Designing a minibinder against a YqcC-like protein

The target, a YqcC-like domain-containing protein from an unclassified Alteromonas: MSYIALSAALDVLAITMQKANLWPEQVPTKEALQSSEPFAIDTMPFESWLAFIFIPKMRMIVDEKMPIPPMNIAPAAEVYLHLTNEDSAGKGVVEQLQRIDAIAKQYQVSFKNSDGKYS

The starting binder, 90 residues long: EADFAFLFDVYGFILAARALAPILRRSGGGKLSKKERKEAKRALKKSYKSALKSIRARRASSSDSTELDEFEERIEKLYRAFMDLLEAQD

Structure prediction before any mutation:
Amino acid sequence: MSYIALSAALDVLAITMQKANLWPEQVPTKEALQSSEPFAIDTMPFESWLAFIFIPKMRMIVDEKMPIPPMNIAPAAEVYLHLTNEDSAGKGVVEQLQRIDAIAKQYQVSFKNSDGKYS
Amino acid sequence: EADFAFLFDVYGFILAARALAPILRRSGGGKLSKKERKEAKRALKKSYKSALKSIRARRASSSDSTELDEFEERIEKLYRAFMDLLEAQD
């Protein structure tokens, strides 16, 4: 249930980014993605991080039925997209990230209320 | 790399804060409207708090905190610097 909703939200996020011209044209190099320095990820644009780190990692979580982590990344996207993109195109991206954050929050509530009650 | 799930908020905060830097350097950020500054402060604070919570949760379950300490110090310095600059615009 959460994984189906998450998969759908990731699809809509990717489409929304593409329609808003926020999807990056170039893929990061393997070296950039495999850098041992934490700041190598820090040096890429926010859109590139969404497209090539966040979305693929979240798709792996869905595909392998891994625990959905707690997250709240929509505020960061709001800062970035508001400052760099003034039109409504960026609003759709923020809305999809808000949906993804909500799915992760619901998963955490669901996890605590199920068989995890023994703790 | 195995920590990607808990670092989303941290990376998101750092990337968003970095995007703010060139705007603020121009005349101390004089190109932002009062409304834009207020919204930026609100969103930045929410993003920072979420990132900090994620680091602290991860530290509680980790035996090696060196990288987490570096992240926490980095985001605190970024947050403080940018909040100060945004406040000075008022």

The site is a largely helical surface where the target presents aromatic and aliphatic side chains, including F46, W49, F54, M58, V79 and L83, beside loops that carry D42, M71 and N72. The binder lays its first helix along this surface, while its second reaches target P75 and its third meets target P38 and F39. Every structure and outcome here is computed, and none rests on a binding measurement. Changes always refer to the binder, and each variant is compared with the baseline, the best design so far.

1. What does F8D/S47G do to the starting design? Result: the variant is a far poorer predicted binder, with no reliable placement on the target. Binder F8 ordinarily nestles among target W49, F54, K57, M58, P69 and M71, where burying a charged aspartate is probably costly. Glycine also removes the side chain that meets target P75 and A76, and may loosen helix 2.

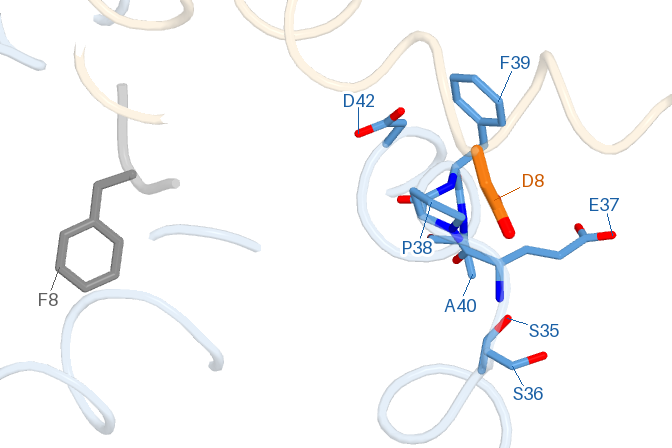
F8D, overlaid on the baseline pose, is shown with target E37, P38, F39 and D42, the old side chain in gray, the new in orange and the target's residues in blue. Only one of the repeated predictions is pictured each time, with dashes for its possible hydrogen bonds; a bond that most other predictions lack is treated as absent in the text.

2. How does A43I/S47T fare, with both changes in helix 2? Result: it scores far below the baseline, and its docking is uncertain. Binder A43 lies against target E78, and S47 against target P75 and A76. Both replacements are larger and branch close to the backbone, so they may crowd this close approach.

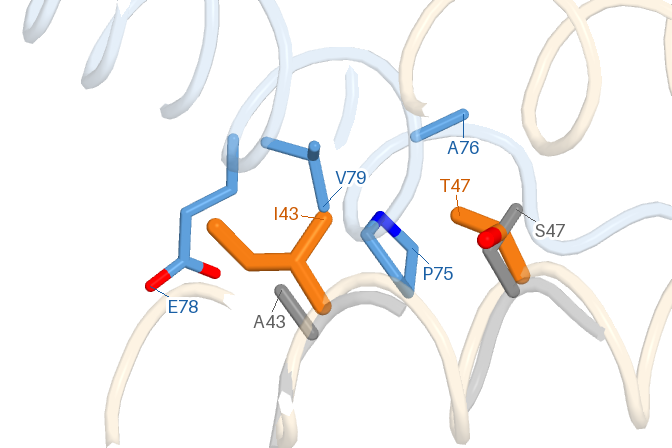
A43I/S47T is overlaid on the baseline pose near target P75, A76, E78 and V79.

3. What follows from R18A/A40N? Result: the pair is computed to be strongly unfavorable, leaving no dependable complex. Binder R18 rests on target D42 and hydrogen-bonds to its backbone, a bond alanine's side chain cannot make. That is a plausible cause, since binder A40 only grazes target V79, but the two are not tested apart.

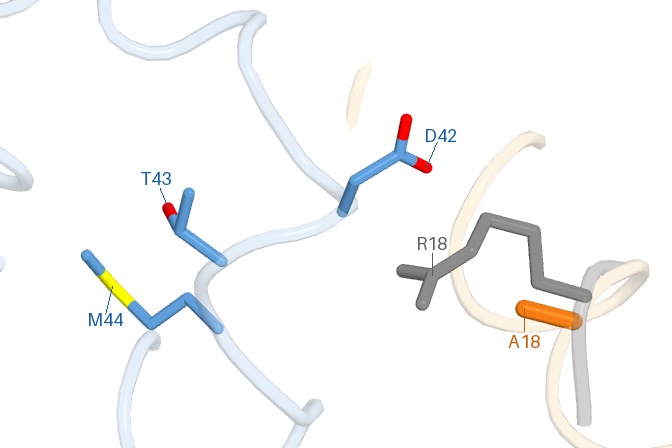
R18A is shown with target D42, T43 and M44.

4. Does I23F/A43I help or hurt? Result: it is expected to hurt badly, and the binder finds no settled position. Binder I23 meets target L83, where a rigid ring may fit less well. Isoleucine also again replaces the small alanine beside target E78, so either change could be responsible.

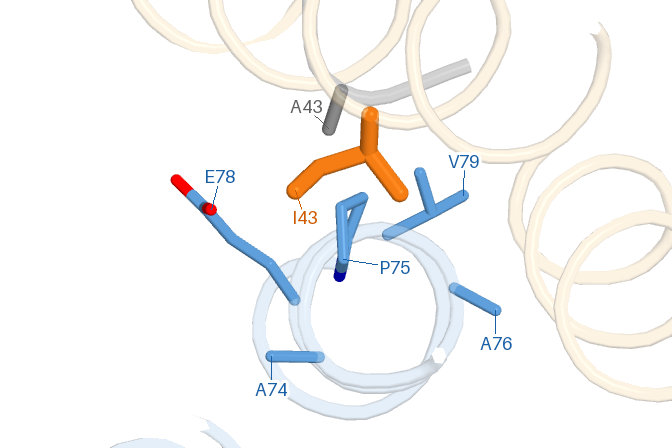
A43I is overlaid on the baseline pose beside target P75, A76, E78 and V79.

5. What happens with F8D/F71M? Result: the variant is predicted to bind far more weakly, in no trustworthy orientation. Binder F71, in helix 3, gives up the ring that leans on target P38. Methionine is still hydrophobic, so suspicion falls more on the charge again introduced opposite target W49 and F54.

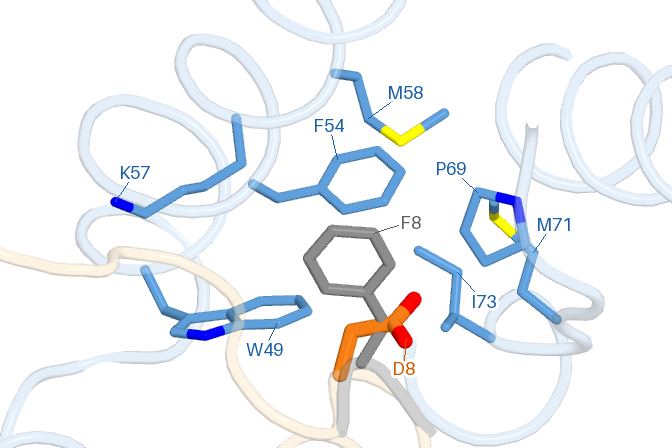
F8D is overlaid on the baseline pose among target W49, F54, K57, M58 and M71.

6. And F8M/L20R, both in helix 1? Result: this is a much poorer predicted binder, whose placement is unresolved. Methionine keeps binder position 8 nonpolar but lacks a flat ring to set against the target's aromatics. Arginine brings charge where binder L20 touches target L83. Either could upset the fit.

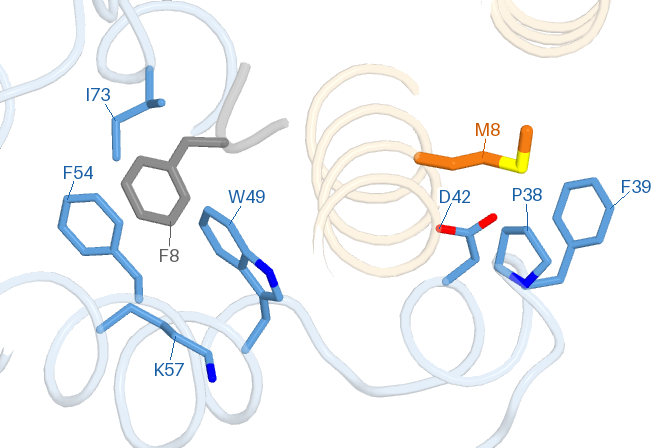
F8M is overlaid on the baseline pose with target F39, W49, F54 and I73.

7. What is the effect of I14K/E67V? Result: it is computed to be highly unfavorable, with no credible binding mode. Binder I14 only brushes target D42, and binder E67 has no lasting target contact. The contacts do not explain this loss, though the binder's own helix packing might be disturbed.

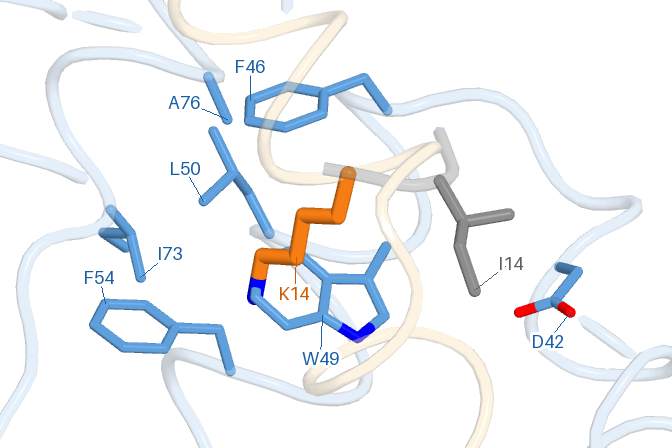
I14K is overlaid on the baseline pose with target D42, F46, W49 and F54.

8. Where does I14A/F71T land? Result: it scores far below the baseline and docks unreliably. Both changes shrink hydrophobic side chains, one near target D42 and one against target P38. The direct contacts at stake are modest, so lost support between the binder's helices is a possible explanation.

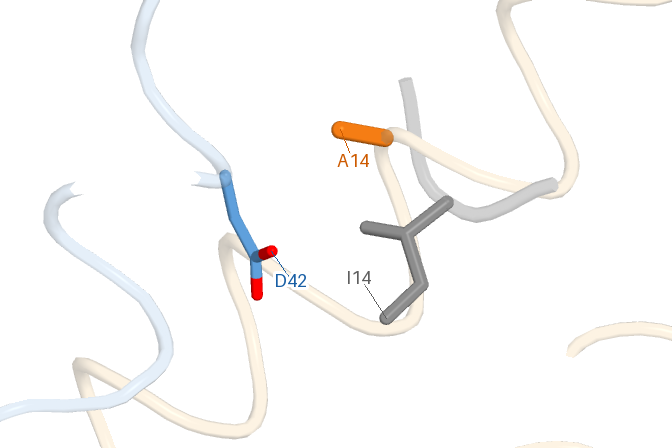
I14A is overlaid on the baseline pose next to target D42.

9. How about R18Y/L20V? Result: the variant is predicted to bind much more weakly, and no convincing complex emerges. Tyrosine is unlikely to reproduce arginine's hydrogen bond to the backbone of target D42, while valine has less reach than leucine toward target L83. Their shares cannot be separated.

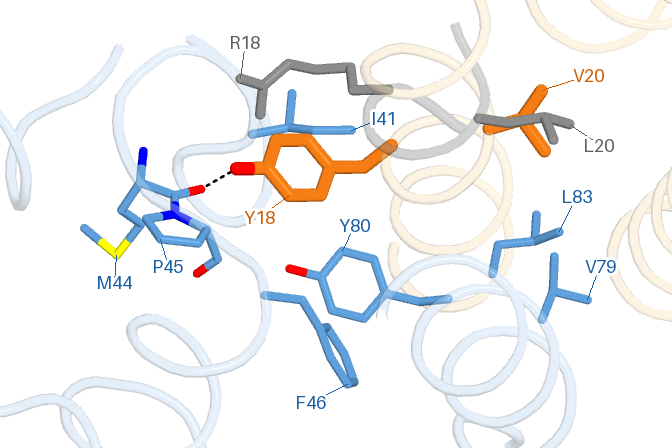
R18Y/L20V is shown with target I41, M44, F46, V79, Y80 and L83.

10. What comes of A16Y/R18I? Result: these changes are expected to hurt greatly, leaving the arrangement in doubt. Binder A16 faces target A76 and V79, where a long, rigid tyrosine may not fit. Isoleucine also removes the side chain that bonds to target D42, making this another loss involving binder R18.

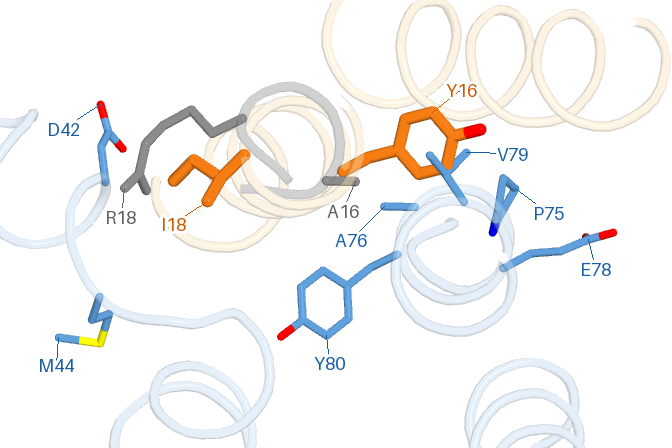
A16Y/R18I is overlaid on the baseline pose near target D42, A76, V79 and Y80.

11. What does L32Y/S47R bring? Result: it is a far poorer predicted binder, with no well-defined position. Binder L32, in a loop, just skims target L83. Binder S47 sits against target P75 and A76, where a long, charged arginine may be hard to accommodate, although the tyrosine could also contribute.

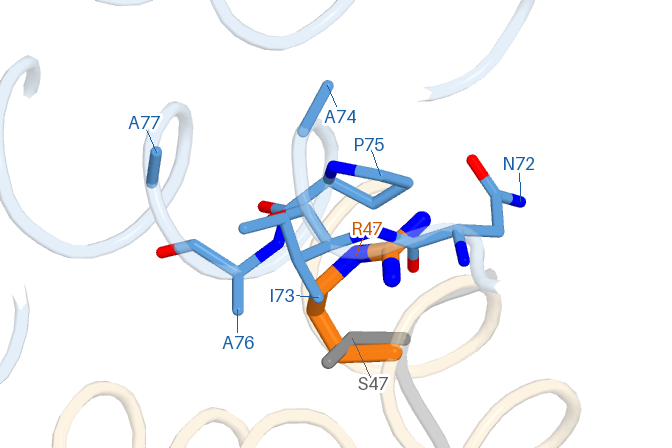
S47R is overlaid on the baseline pose by target N72, I73, P75 and A76.

12. How does Y11E/F71Y compare? Result: it is computed to be very unfavorable, and the docking becomes uncertain. Binder Y11 lays its ring against target I41 and W49, nonpolar partners that probably suit glutamate badly. Beside target P38, the other change merely adds a hydroxyl.

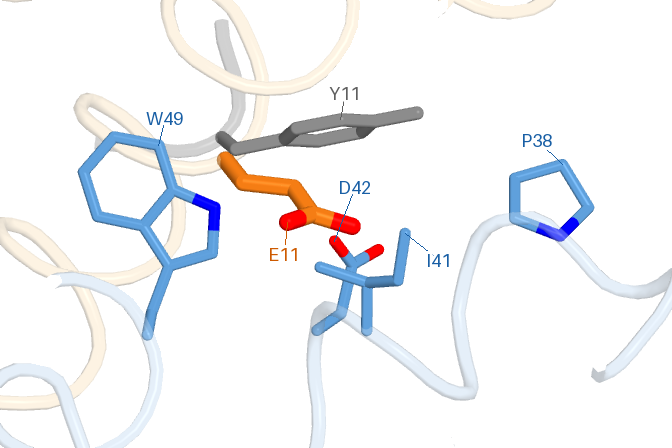
Y11E is overlaid on the baseline pose with target P38, I41, D42 and W49.

13. What about E67Y/F71Y, both in helix 3? Result: it scores about level with the baseline and is not kept. Binder position 67 stays clear of the target, while position 71 trades contact with target P38 for a hydrogen bond to target E37. Since Y71 is tolerated here, Y11E is the likelier cause of the previous loss.

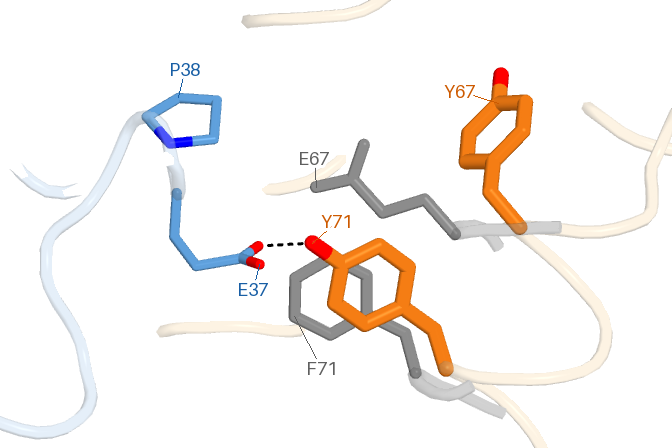
E67Y/F71Y is shown with target E37 and P38.

14. What does G12I/S50F do? Result: it is predicted to bind more tightly and becomes the baseline. Binder G12 scarcely reaches the target, whereas isoleucine presses against target F46, W49 and I73. Binder S50 only grazes target N72, whereas phenylalanine covers target P70, M71 and N72. Both plausibly fill empty space with nonpolar surface, and neither can claim the gain alone. Elsewhere, binder L20 gains target Y80, binder E36 hydrogen-bonds to target H82, and binder I23 leaves target L83.

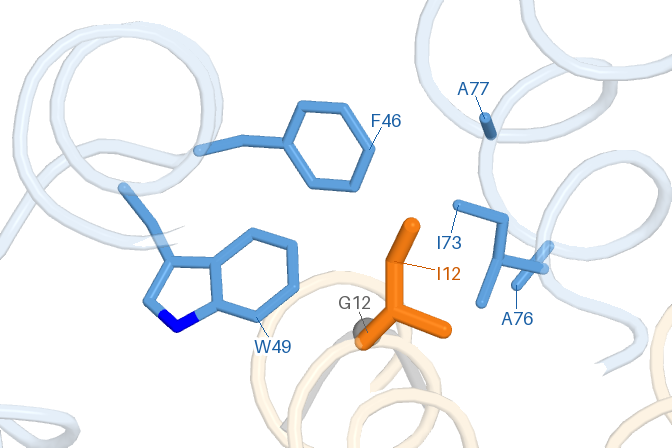
G12I is shown among target F46, W49, I73 and A76.

15. What is the outcome of A2P/D9N? Result: the variant is a better predicted binder, and both changes are carried forward. In the baseline, binder D9 only skirts target P70 to I73. Asparagine lies against target M71 and hydrogen-bonds to the backbone of target P70 and N72, probably because its amide can donate bonds that aspartate cannot. Proline makes a faint new contact with target M66, and nearby binder F4 gains target M60, I61 and M66, so it may share the credit. Binder E36 loses its packing against target H82.

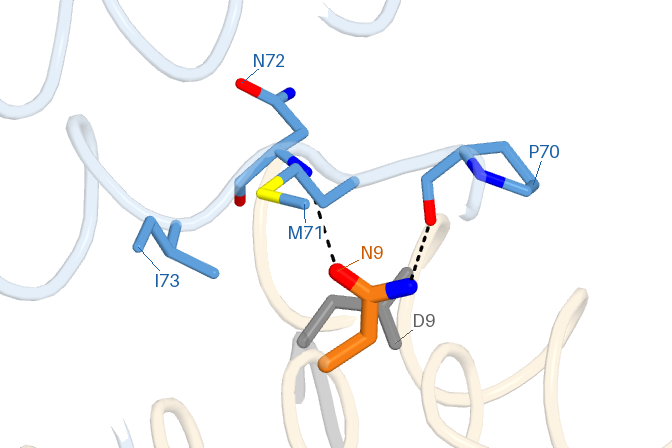
D9N is shown beside target P70, M71, N72 and I73.

16. And if we make A5Y/L15M? Result: it is predicted to bind far more weakly. Binder position 5 shifts from target P70 to P69, and position 15 keeps target I41 but exchanges W49 for F46. Binder I23 regains target L83, yet binder F4 loses target M60, M66 and P69. The bulky tyrosine may displace its neighbor, though methionine's part is unknown.

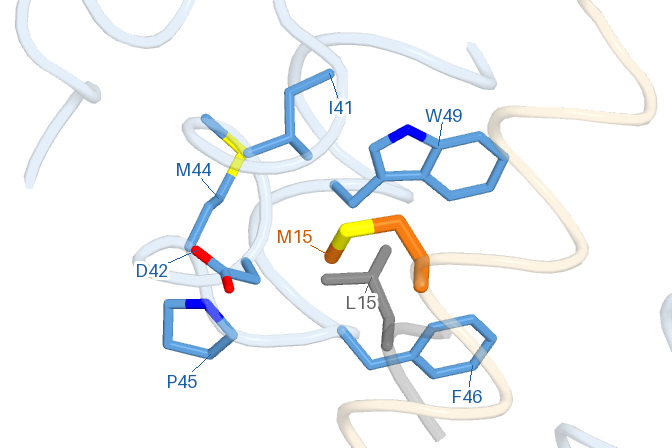
L15M is shown with target I41, D42, F46 and W49.

17. How does A43I/S54V fare? Result: it scores far below the baseline, without a dependable placement. Binder A43 now rests on target P75, and binder S54 makes no regular target contact. A43I has accompanied a large loss with each of its partners, suggesting that there is little room here.

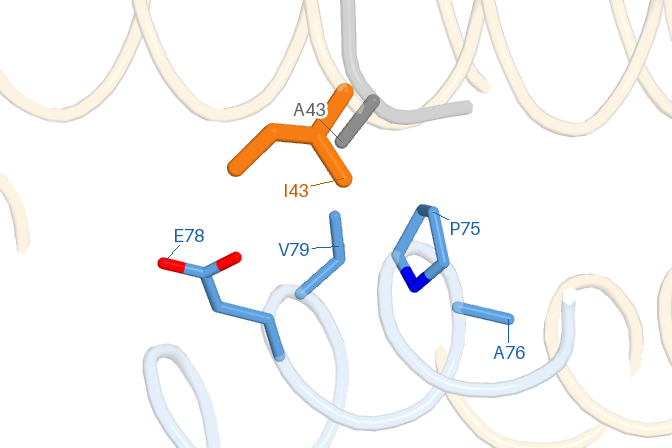
A43I is shown near target P75, A76, E78 and V79.

18. What follows from A16L/A19T? Result: the pair is computed to be favorable and joins the baseline. Binder position 16 extends from target A76 to V79 as well, and position 19 from target Y80 to L83 as well. Moderate growth seems to suit this nonpolar patch, with leucine perhaps adapting where tyrosine could not. Binder Y11 gains a hydrogen bond to the backbone of target M44, and binder I12 and L15 gain target A76 and F46, respectively. Binder F4, F8 and I12 respectively lose target M60, I61 and W49.

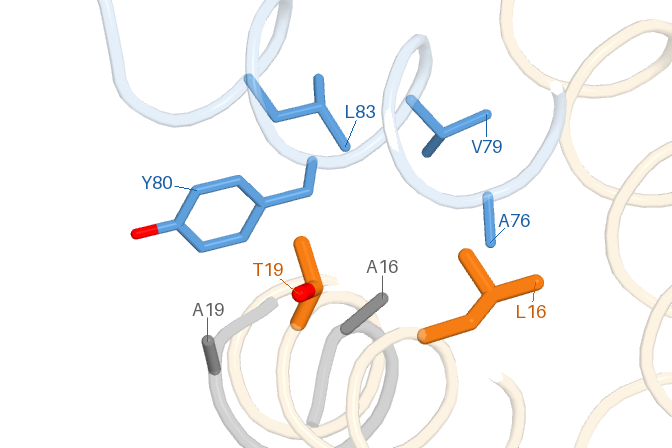
A16L/A19T is shown against target A76, V79, Y80 and L83.

19. What does F4I/F71I do? Result: predicted binding is essentially unchanged, and the baseline stays. At binder position 4, isoleucine keeps target I61 and P69 but loses K57 and M66. At position 71, it touches target F39 just as phenylalanine does. Neither position appears to require a ring.

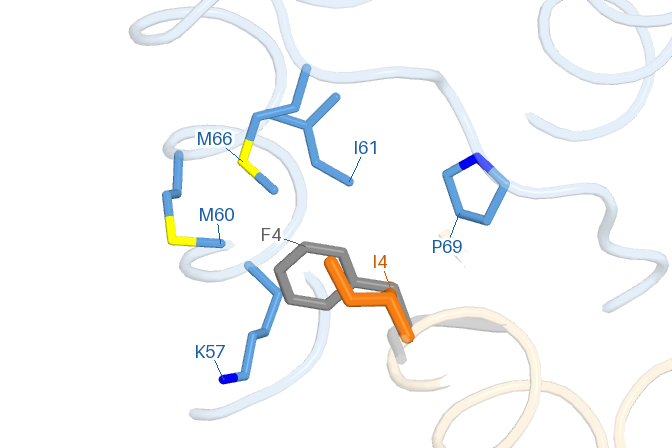
F4I is shown with target K57, M60, I61, M66 and P69.

The best design overall is variant 18, carrying A2P/D9N/G12I/A16L/A19T/S50F. It is a far better predicted binder than the start, and its interface is modelled with confidence.

Its sequence: EPDFAFLFNVYIFILLARTLAPILRRSGGGKLSKKERKEAKRALKKSYKFALKSIRARRASSSDSTELDEFEERIEKLYRAFMDLLEAQD

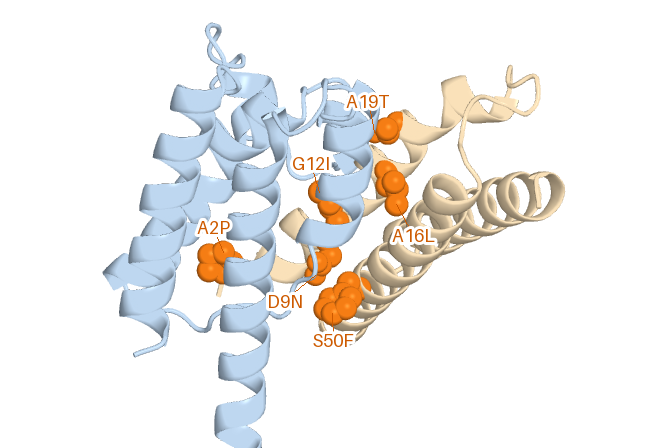
The final complex shows the target in pale blue and the binder in pale orange, with side chains that differ from the start as orange spheres.

What does this target want? With the caution that every change is tested in a pair, the predictions favor a hydrophobic face along binder helix 1: aromatic F8 and Y11 around target W49, aliphatic I12 and L15 on target F46, and medium-sized L16 and T19 toward target V79 and L83. From helix 2, binder F50 covers target P70 to N72. The favored polar contacts largely address the target's backbone, with binder N9 bonding to P70 and N72, Y11 to M44, and R18 to D42. Binder positions 4 and 71 tolerate isoleucine.

The predictions argue against acidic residues at binder positions 8 and 11, isoleucine at 43 and, less certainly, tyrosine at 5 or 16. They also favor keeping binder I14, R18, L20 and S47, since every variant that replaces one of them is a much poorer predicted binder.